# Side-chain edits in a minibinder against an EthD family reductase

The target is an EthD family reductase from Actinomycetes.

Target sequence: MYTIVILTRPMAGMGREDFLEHYRTTHYDLATKIPGLLYYQQAEVAHGAEGWGVGDEAFPTHVGLSTYTFASREDAEAGFASAEGVAVDADTGTFMDWPSVLFAPATVIQSFGSPV

Starting minibinder sequence: STSVKFEKISEEEYEAILTIGDEEYKLVFILEDDENAPLIVRLYDKNGKFIKEVNVGLSKKKRKRLMKRIHNSDKLAQMRFAITVVPYVLNN

Here is the predicted structure of the unmutated complex.
């Protein structure tokens, strides 16, 4: 199992609400079409009291947290190289502040539970 | 298929060649030594024709750190970076 965790924030001039609307509609619809994708999750980063004070220092302006999980690194590479994967990354360029994106590809060590 | 070649040309310049199916794009990232300069991103087509350029507001330290990080990343990270940057340049 291979997973990619991504923290994002709105591009300059875009409000949080407009960012989240695009993220949960257009971006979600594109992401769920990636071939080989086994699990995909979008989350809103919590700040202030709801974020236990942690994110306010480390990633104070980041809004979206995405998780993409594949069976292998090779499957992730093929998925993001596909027409569907290209469409997702092209959409990222239209509304996300790409210089500040935090990107963590990782090999899954263990999993527990069913998120759905 | 999609592929990328990401190269450091000098301390002040990086290049990415992105192939998407039959299309090819060249990105040129220019890191001027001036503290007040932006990161400059230029886009060219497969025939070397200039398409567009944008300025990205990053401090001298931040733009050097960004380009070094991507250059030292694996192929997947470099590919996804280039795919994201192309439409950003086109739309700004």
């Amino acid at each position: 199992m291979y997973t990619i965790v991504i923290l994002t924030r709105p591009m300059a001039g875009m409000g949080r609400e407009d960012f989240l609307e695009h993220y949960r509609t257009t971006h979600y619809d594109l992401a769920t079409k990636i071939p080989g994708l086994l699990y995909y999750q979008q989350a809103e980063v919590a700040h202030g009291a709801e974020g236990w004070g942690v994110g306010d220092e480390a990633f104070p302006t980041h809004v979206g947290l995405s998780t993409y999980t594949f069976a292998s690194r090779e499957d992730a590479e093929a998925g993001f190289a596909s027409a569907e994967g290209v469409a997702v990354d092209a959409d990222t360029g239209t509304f996300m502040d790409w210089p500040s994106v935090l990107f963590a590809p990782a090999t899954v060590i263990q999993s527990f539970g069913s998120p759905v | 298929s999609t592929s990328v070649k990401f190269e450091k040309i000098s301390e002040e310049e990086y290049e990415a060649i992105l192939t998407i199916g039959d299309e090819e794009y060249k990105l040129v990232f220019i890191l001027e030594d001036d503290e007040n300069a932006p990161l400059i991103v230029r886009l060219y087509d497969k025939n070397g024709k200039f398409i567009k350029e944008v300025n990205v507001g990053l401090s001298k330290k931040k733009r050097k750190r960004l380009m070094k990080r991507i250059h030292n990343s694996d192929k997947l990270a470099q590919m996804r970076f280039a795919i994201t940057v192309v439409p950003y340049v086109l739309n700004n």

All structures and changes in binding described here are computational predictions, and none has been checked by experiment.

## N to F at position 92

The first variant changes N to F at position 92, the binder's last residue, which only grazes target M11. The edit is predicted to be very harmful relative to the starting design, which remains the baseline. No reliable complex emerges, and so marginal a contact does not explain the loss.

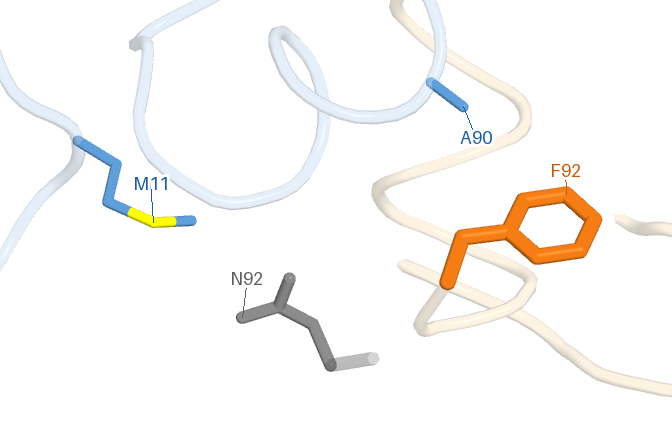
N to F at position 92 is overlaid on the baseline pose near target M11 and A90, with the old side chain gray, the new one orange and target residues blue. Only one of the repeated predictions is pictured each time, with dashes for its possible hydrogen bonds; some don't hold up in repeat predictions, and the text doesn't count them.

## D to E at position 74 and Y to D at position 88

Binder D74 forms a salt bridge from a loop to target R73, while Y88, on the binder's second helix, rests against target M11, G93 and W98. Editing both is computed to be strongly unfavorable, leaving the binding mode uncertain. Glutamate preserves the charge, so replacing an aromatic ring with a carboxylate on a nonpolar patch is the likelier cause, though neither edit is tested alone.

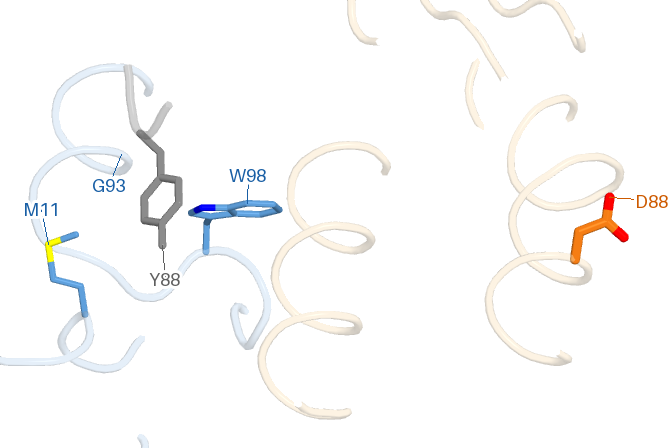
Y to D at position 88 is overlaid on the baseline pose beside target M11, G93 and W98.

## V to D at position 85

V85, also on the binder's second helix, touches target W98. Aspartate here is predicted to weaken binding greatly. The binder can no longer be placed with confidence, plausibly because burying a charge against the indole ring is costly.

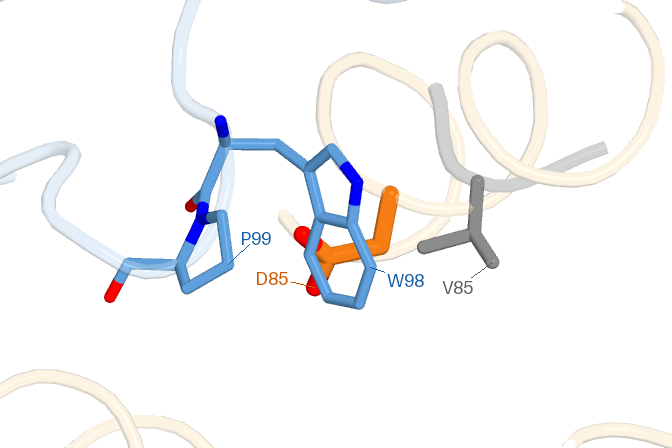
V to D at position 85 is superposed on the baseline pose near target W98 and P99.

## R to M at position 80

From the same helix, binder R80 lies against target F80, D89 and F103 and forms a salt bridge with that aspartate. Methionine is computed to be favorable, and this variant becomes the baseline. The salt bridge disappears, but all three neighbors stay in contact, and binder L76 now reaches target F103. A flexible, nonpolar side chain may suit the two aromatic rings well enough to outweigh the lost ion pair.

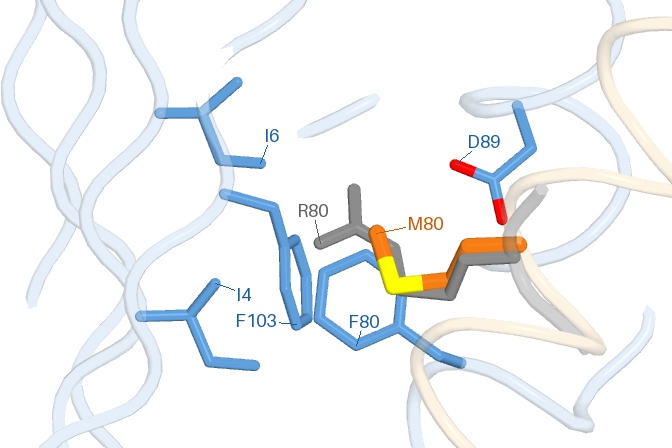
R to M at position 80 is shown among target I4, I6, F80, D89 and F103.

## D to E at position 34

Binder D34 sits in a loop with no lasting contact to the target. Lengthening it to glutamate is predicted to be harmful, and the edit is dropped. The new residue does not engage the target either, so the contacts offer no explanation.

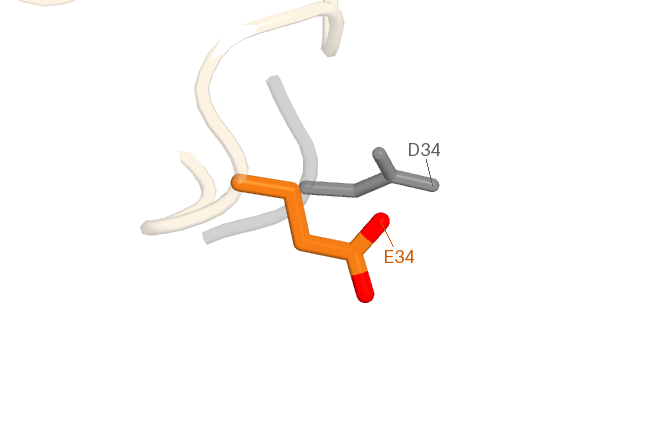
D to E at position 34 is shown with no target residue close enough to draw.

## D to L at position 74 and I to V at position 83

Binder D74 pairs with target R73, and binder I83, on the second helix, meets target V86 and D89. Together the edits are computed to be highly unfavorable. No dependable arrangement is found. Leucine cannot form the salt bridge and valine offers less packing surface, so either could contribute.

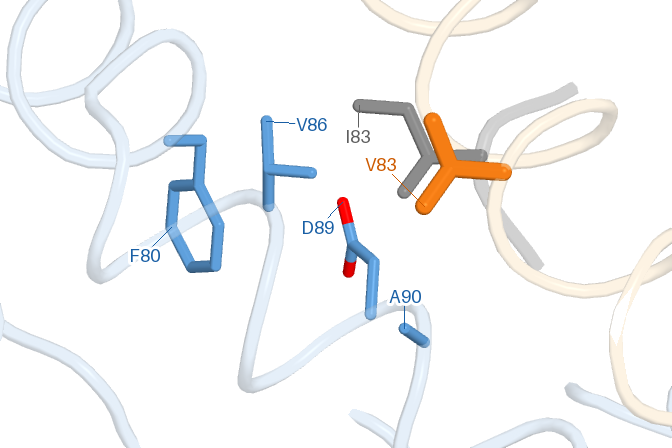
I to V at position 83 appears with target F80, V86, D89 and A90.

## L to K at position 90

L90 belongs to the binder's second helix but makes no persistent target contact. Lysine is predicted to be harmless, with no real gain, so the baseline stands. It too stays clear of the target, which probably explains why the charge is tolerated.

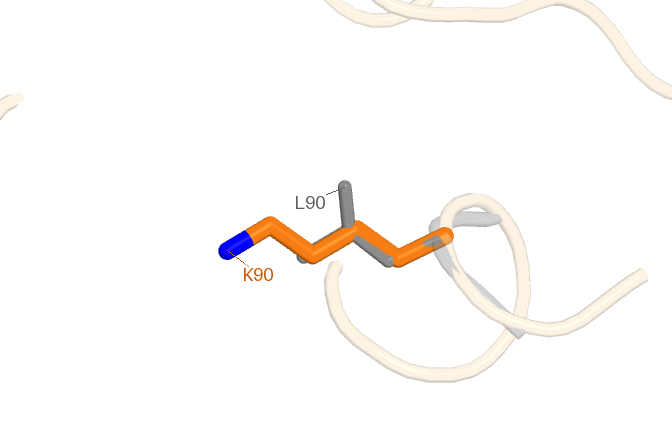
L to K at position 90 is shown without any target residue in drawing range.

## I to R at position 83 and T to K at position 84

Binder I83 touches target V86 and D89. Its neighbor T84 hydrogen bonds to the backbone of target D89 and nestles against target T92 and W98. The double edit is predicted to weaken binding sharply, and it yields no trustworthy complex. Although positive charges might seem to complement the target aspartate, two long side chains probably crowd this closely packed stretch.

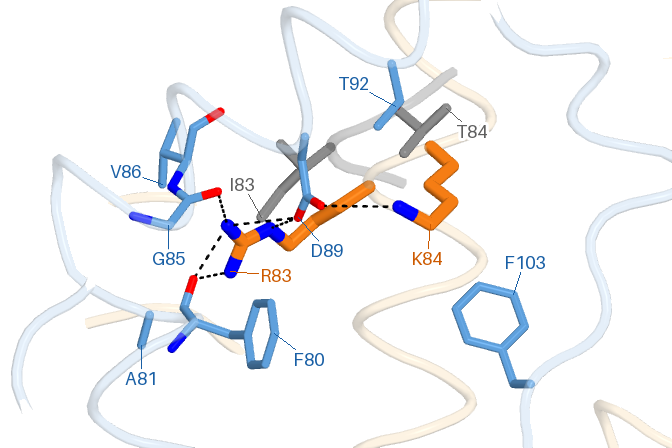
I to R at position 83 and T to K at position 84 are drawn with target residues including F80, V86, D89 and T92.

## T to M at position 2 and A to Y at position 77

T2, on the binder's first strand, hydrogen bonds to the backbone of target A81 and touches target V86. Binder A77, on the second helix, meets target F103. This pair is predicted to be very harmful, and the docking becomes uncertain. Losing the threonine hydroxyl, forcing a large ring into an alanine's space, or both may be responsible.

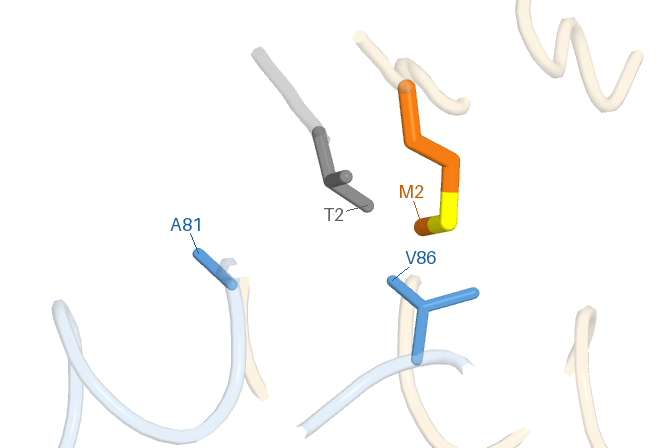
T to M at position 2 is shown beside target A81 and V86.

## R to Y at position 65

In the baseline, R65 on the binder's first helix forms a salt bridge with target E57. Tyrosine is computed to be roughly neutral and is not retained. It makes no stable target contact, suggesting that this ion pair contributes little.

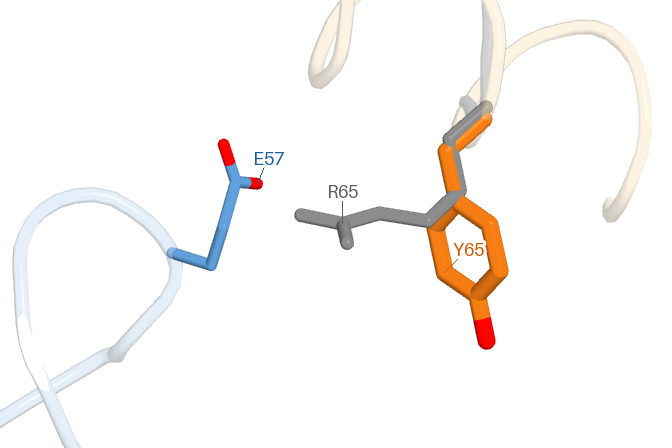
R to Y at position 65 appears with target E57.

## T to Q at position 84

Binder T84 bonds to the backbone of target D89 while touching target T92 and W98. Glutamine is predicted to weaken binding. It hydrogen bonds to target D89 and lies against that residue and T92, but loses W98. The longer side chain apparently cannot combine polar and nonpolar contacts as threonine does.

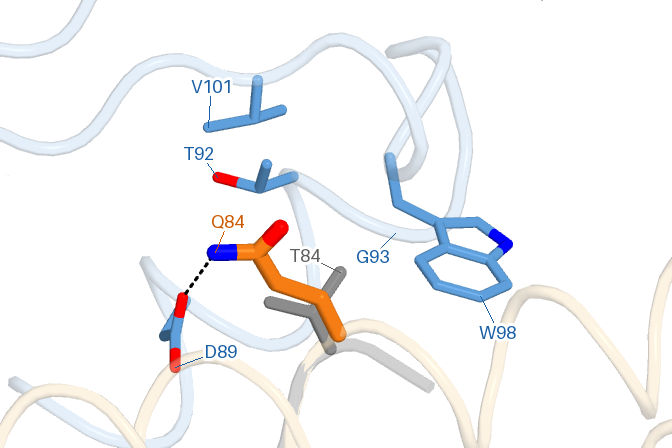
T to Q at position 84 is shown among target D89, T92, G93, W98 and V101.

## D to S at position 74 and P to K at position 87

This variant replaces binder D74, the partner of target R73, and binder P87, which meets target A90 from the second helix. The computed effect is strongly unfavorable, with no well-defined complex. The cause could be the missing salt bridge or a long, charged lysine at a small nonpolar contact.

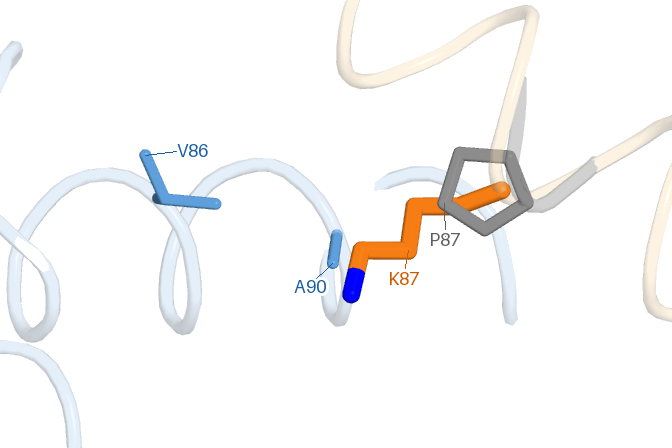
P to K at position 87 is overlaid on the baseline pose near target V86 and A90.

## V to W at position 85 and P to M at position 87

Binder V85 and P87 touch target W98 and A90, respectively. Enlarging both is predicted to be very harmful. The binder's placement becomes unreliable even though both replacements are hydrophobic, which suggests limited room at one or both sites.

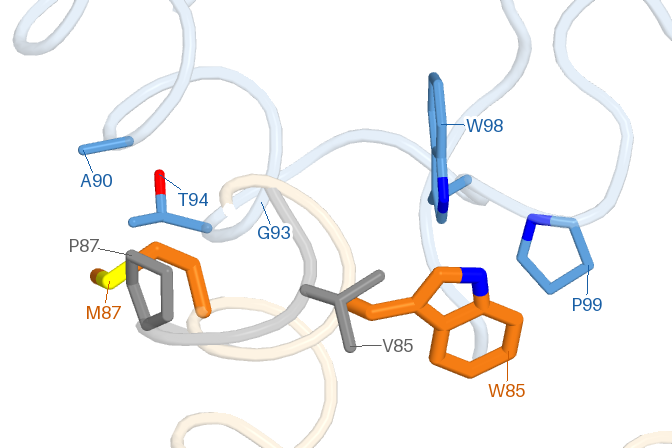
V to W at position 85 and P to M at position 87 appear with target A90, G93, T94, W98 and P99.

## M to T at position 80 and T to H at position 84

Binder M80 contacts target F80, D89 and F103, while binder T84 links the target's D89 backbone with T92 and W98. A large weakening of binding is predicted for the pair, and no convincing pose results. Threonine may be too short to reach the aromatic rings, and histidine too bulky for position 84.

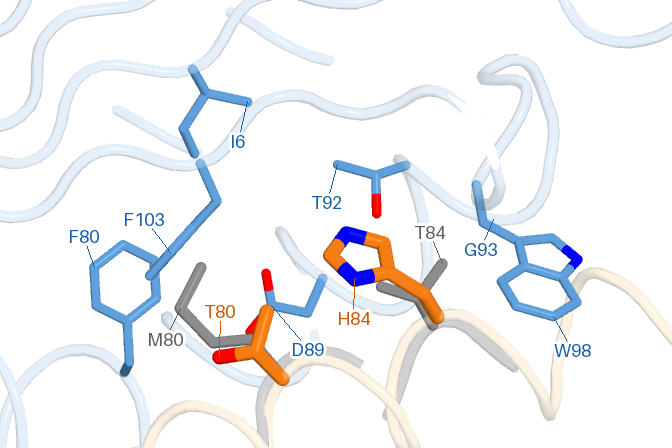
M to T at position 80 and T to H at position 84 are drawn with target residues including F80, D89, W98 and F103.

## Y to F at position 25 and I to T at position 83

Y25, on the binder's third strand, has no sustained target contact, whereas binder I83 lies against target V86 and D89. The combination is predicted to strengthen binding greatly, and both edits enter the baseline.

Binder T83 keeps the contact with target D89 and adds a hydrogen bond to it. Target V86 loses its contacts with binder positions 83 and 20, and binder F25 stays away from the interface. A small hydroxyl-bearing side chain plausibly gives the aspartate a polar partner that isoleucine cannot supply, although an effect of F25 on the binder's fold cannot be excluded.

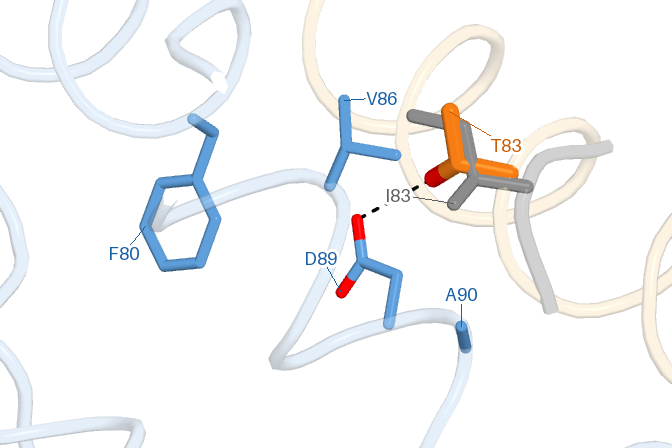
I to T at position 83 is shown with target F80, V86, D89 and A90.

## V to L at position 85

Binder V85 still rests on target W98 in the new baseline. Leucine, just one carbon larger, is computed to be highly unfavorable. It keeps that contact, but binder V56 shifts from target W98 to P99, and binder L58 and L66 both lose P99. A new hydrogen bond from binder T84 to target W98 and renewed contact between binder I20 and target V86 evidently do not compensate. The extra bulk seems to disturb the surrounding packing.

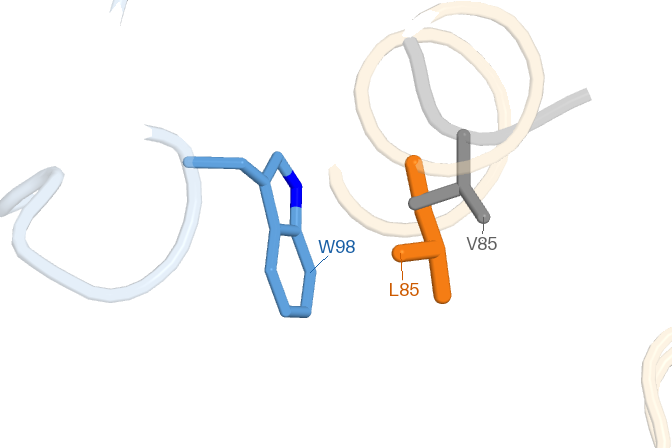
V to L at position 85 appears beside target W98.

## T to S at position 84

This edit removes a methyl group from binder T84, which engages the target's D89 backbone, T92 and W98. It is predicted to be very harmful. Serine retains the hydrogen bond and the T92 contact but no longer reaches W98. Elsewhere, binder I20 regains target V86, and binder R65 pairs with target E57. Since glutamine also loses the tryptophan, packing against that ring is probably an important part of threonine's role.

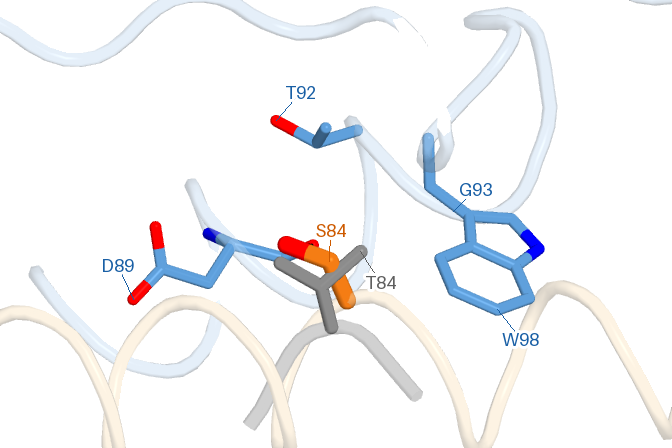
T to S at position 84 is shown among target D89, T92, G93 and W98.

## H to K at position 71 and T to I at position 83

H71, on the binder's first helix, has no regular target contact, while binder T83 hydrogen bonds to target D89. The two edits are predicted to weaken binding substantially. Binder K71 remains uninvolved, and I83 recovers target V86 and still touches D89, but without the hydrogen bond. Because binder F25 is still present, this supports T83 as the source of the earlier gain, though the lysine's effect is not separated out.

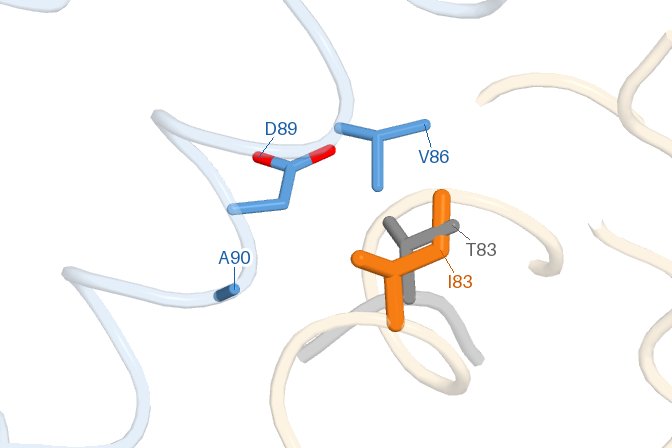
T to I at position 83 appears with target V86, D89 and A90.

## The final design and what the target favors

The best design carries Y to F at position 25, R to M at position 80 and I to T at position 83. It is predicted to bind far better than the starting design, with a confidently modelled interface.

Final sequence: STSVKFEKISEEEYEAILTIGDEEFKLVFILEDDENAPLIVRLYDKNGKFIKEVNVGLSKKKRKRLMKRIHNSDKLAQMMFATTVVPYVLNN

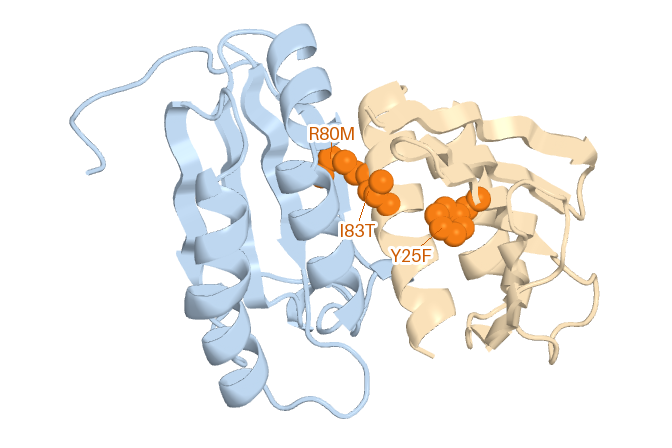
The whole final complex shows the target in pale blue and the binder in pale orange, with side chains that differ from the start as orange spheres.

The predictions favor an interface carried by the binder's second helix, with uncharged partners around target D89. Methionine suits position 80, beside target F80, better than arginine does. Threonine at position 83 appears to help by hydrogen bonding to the aspartate. At position 84, threonine both bonds to the target backbone and touches target W98, a combination that neither serine nor glutamine reproduces.

Around target W98, the predictions favor closely fitted nonpolar packing from binder V56, F81, V85 and Y88, with binder L58 and L66 covering target P99. Position 85 prefers valine, as both a charge and a modest enlargement are computed to be very costly. Binder T2, D74, A77, P87 and Y88 are reasonable to keep, though the evidence for each comes only from paired edits.

The changes to avoid are added bulk or charge on the contacting face of the second helix, especially at positions 83 to 88. Binder positions 65 and 90 tolerate the edits tried, but the predicted losses at positions 34 and 92 show that having little contact with the target does not make a residue safe to change.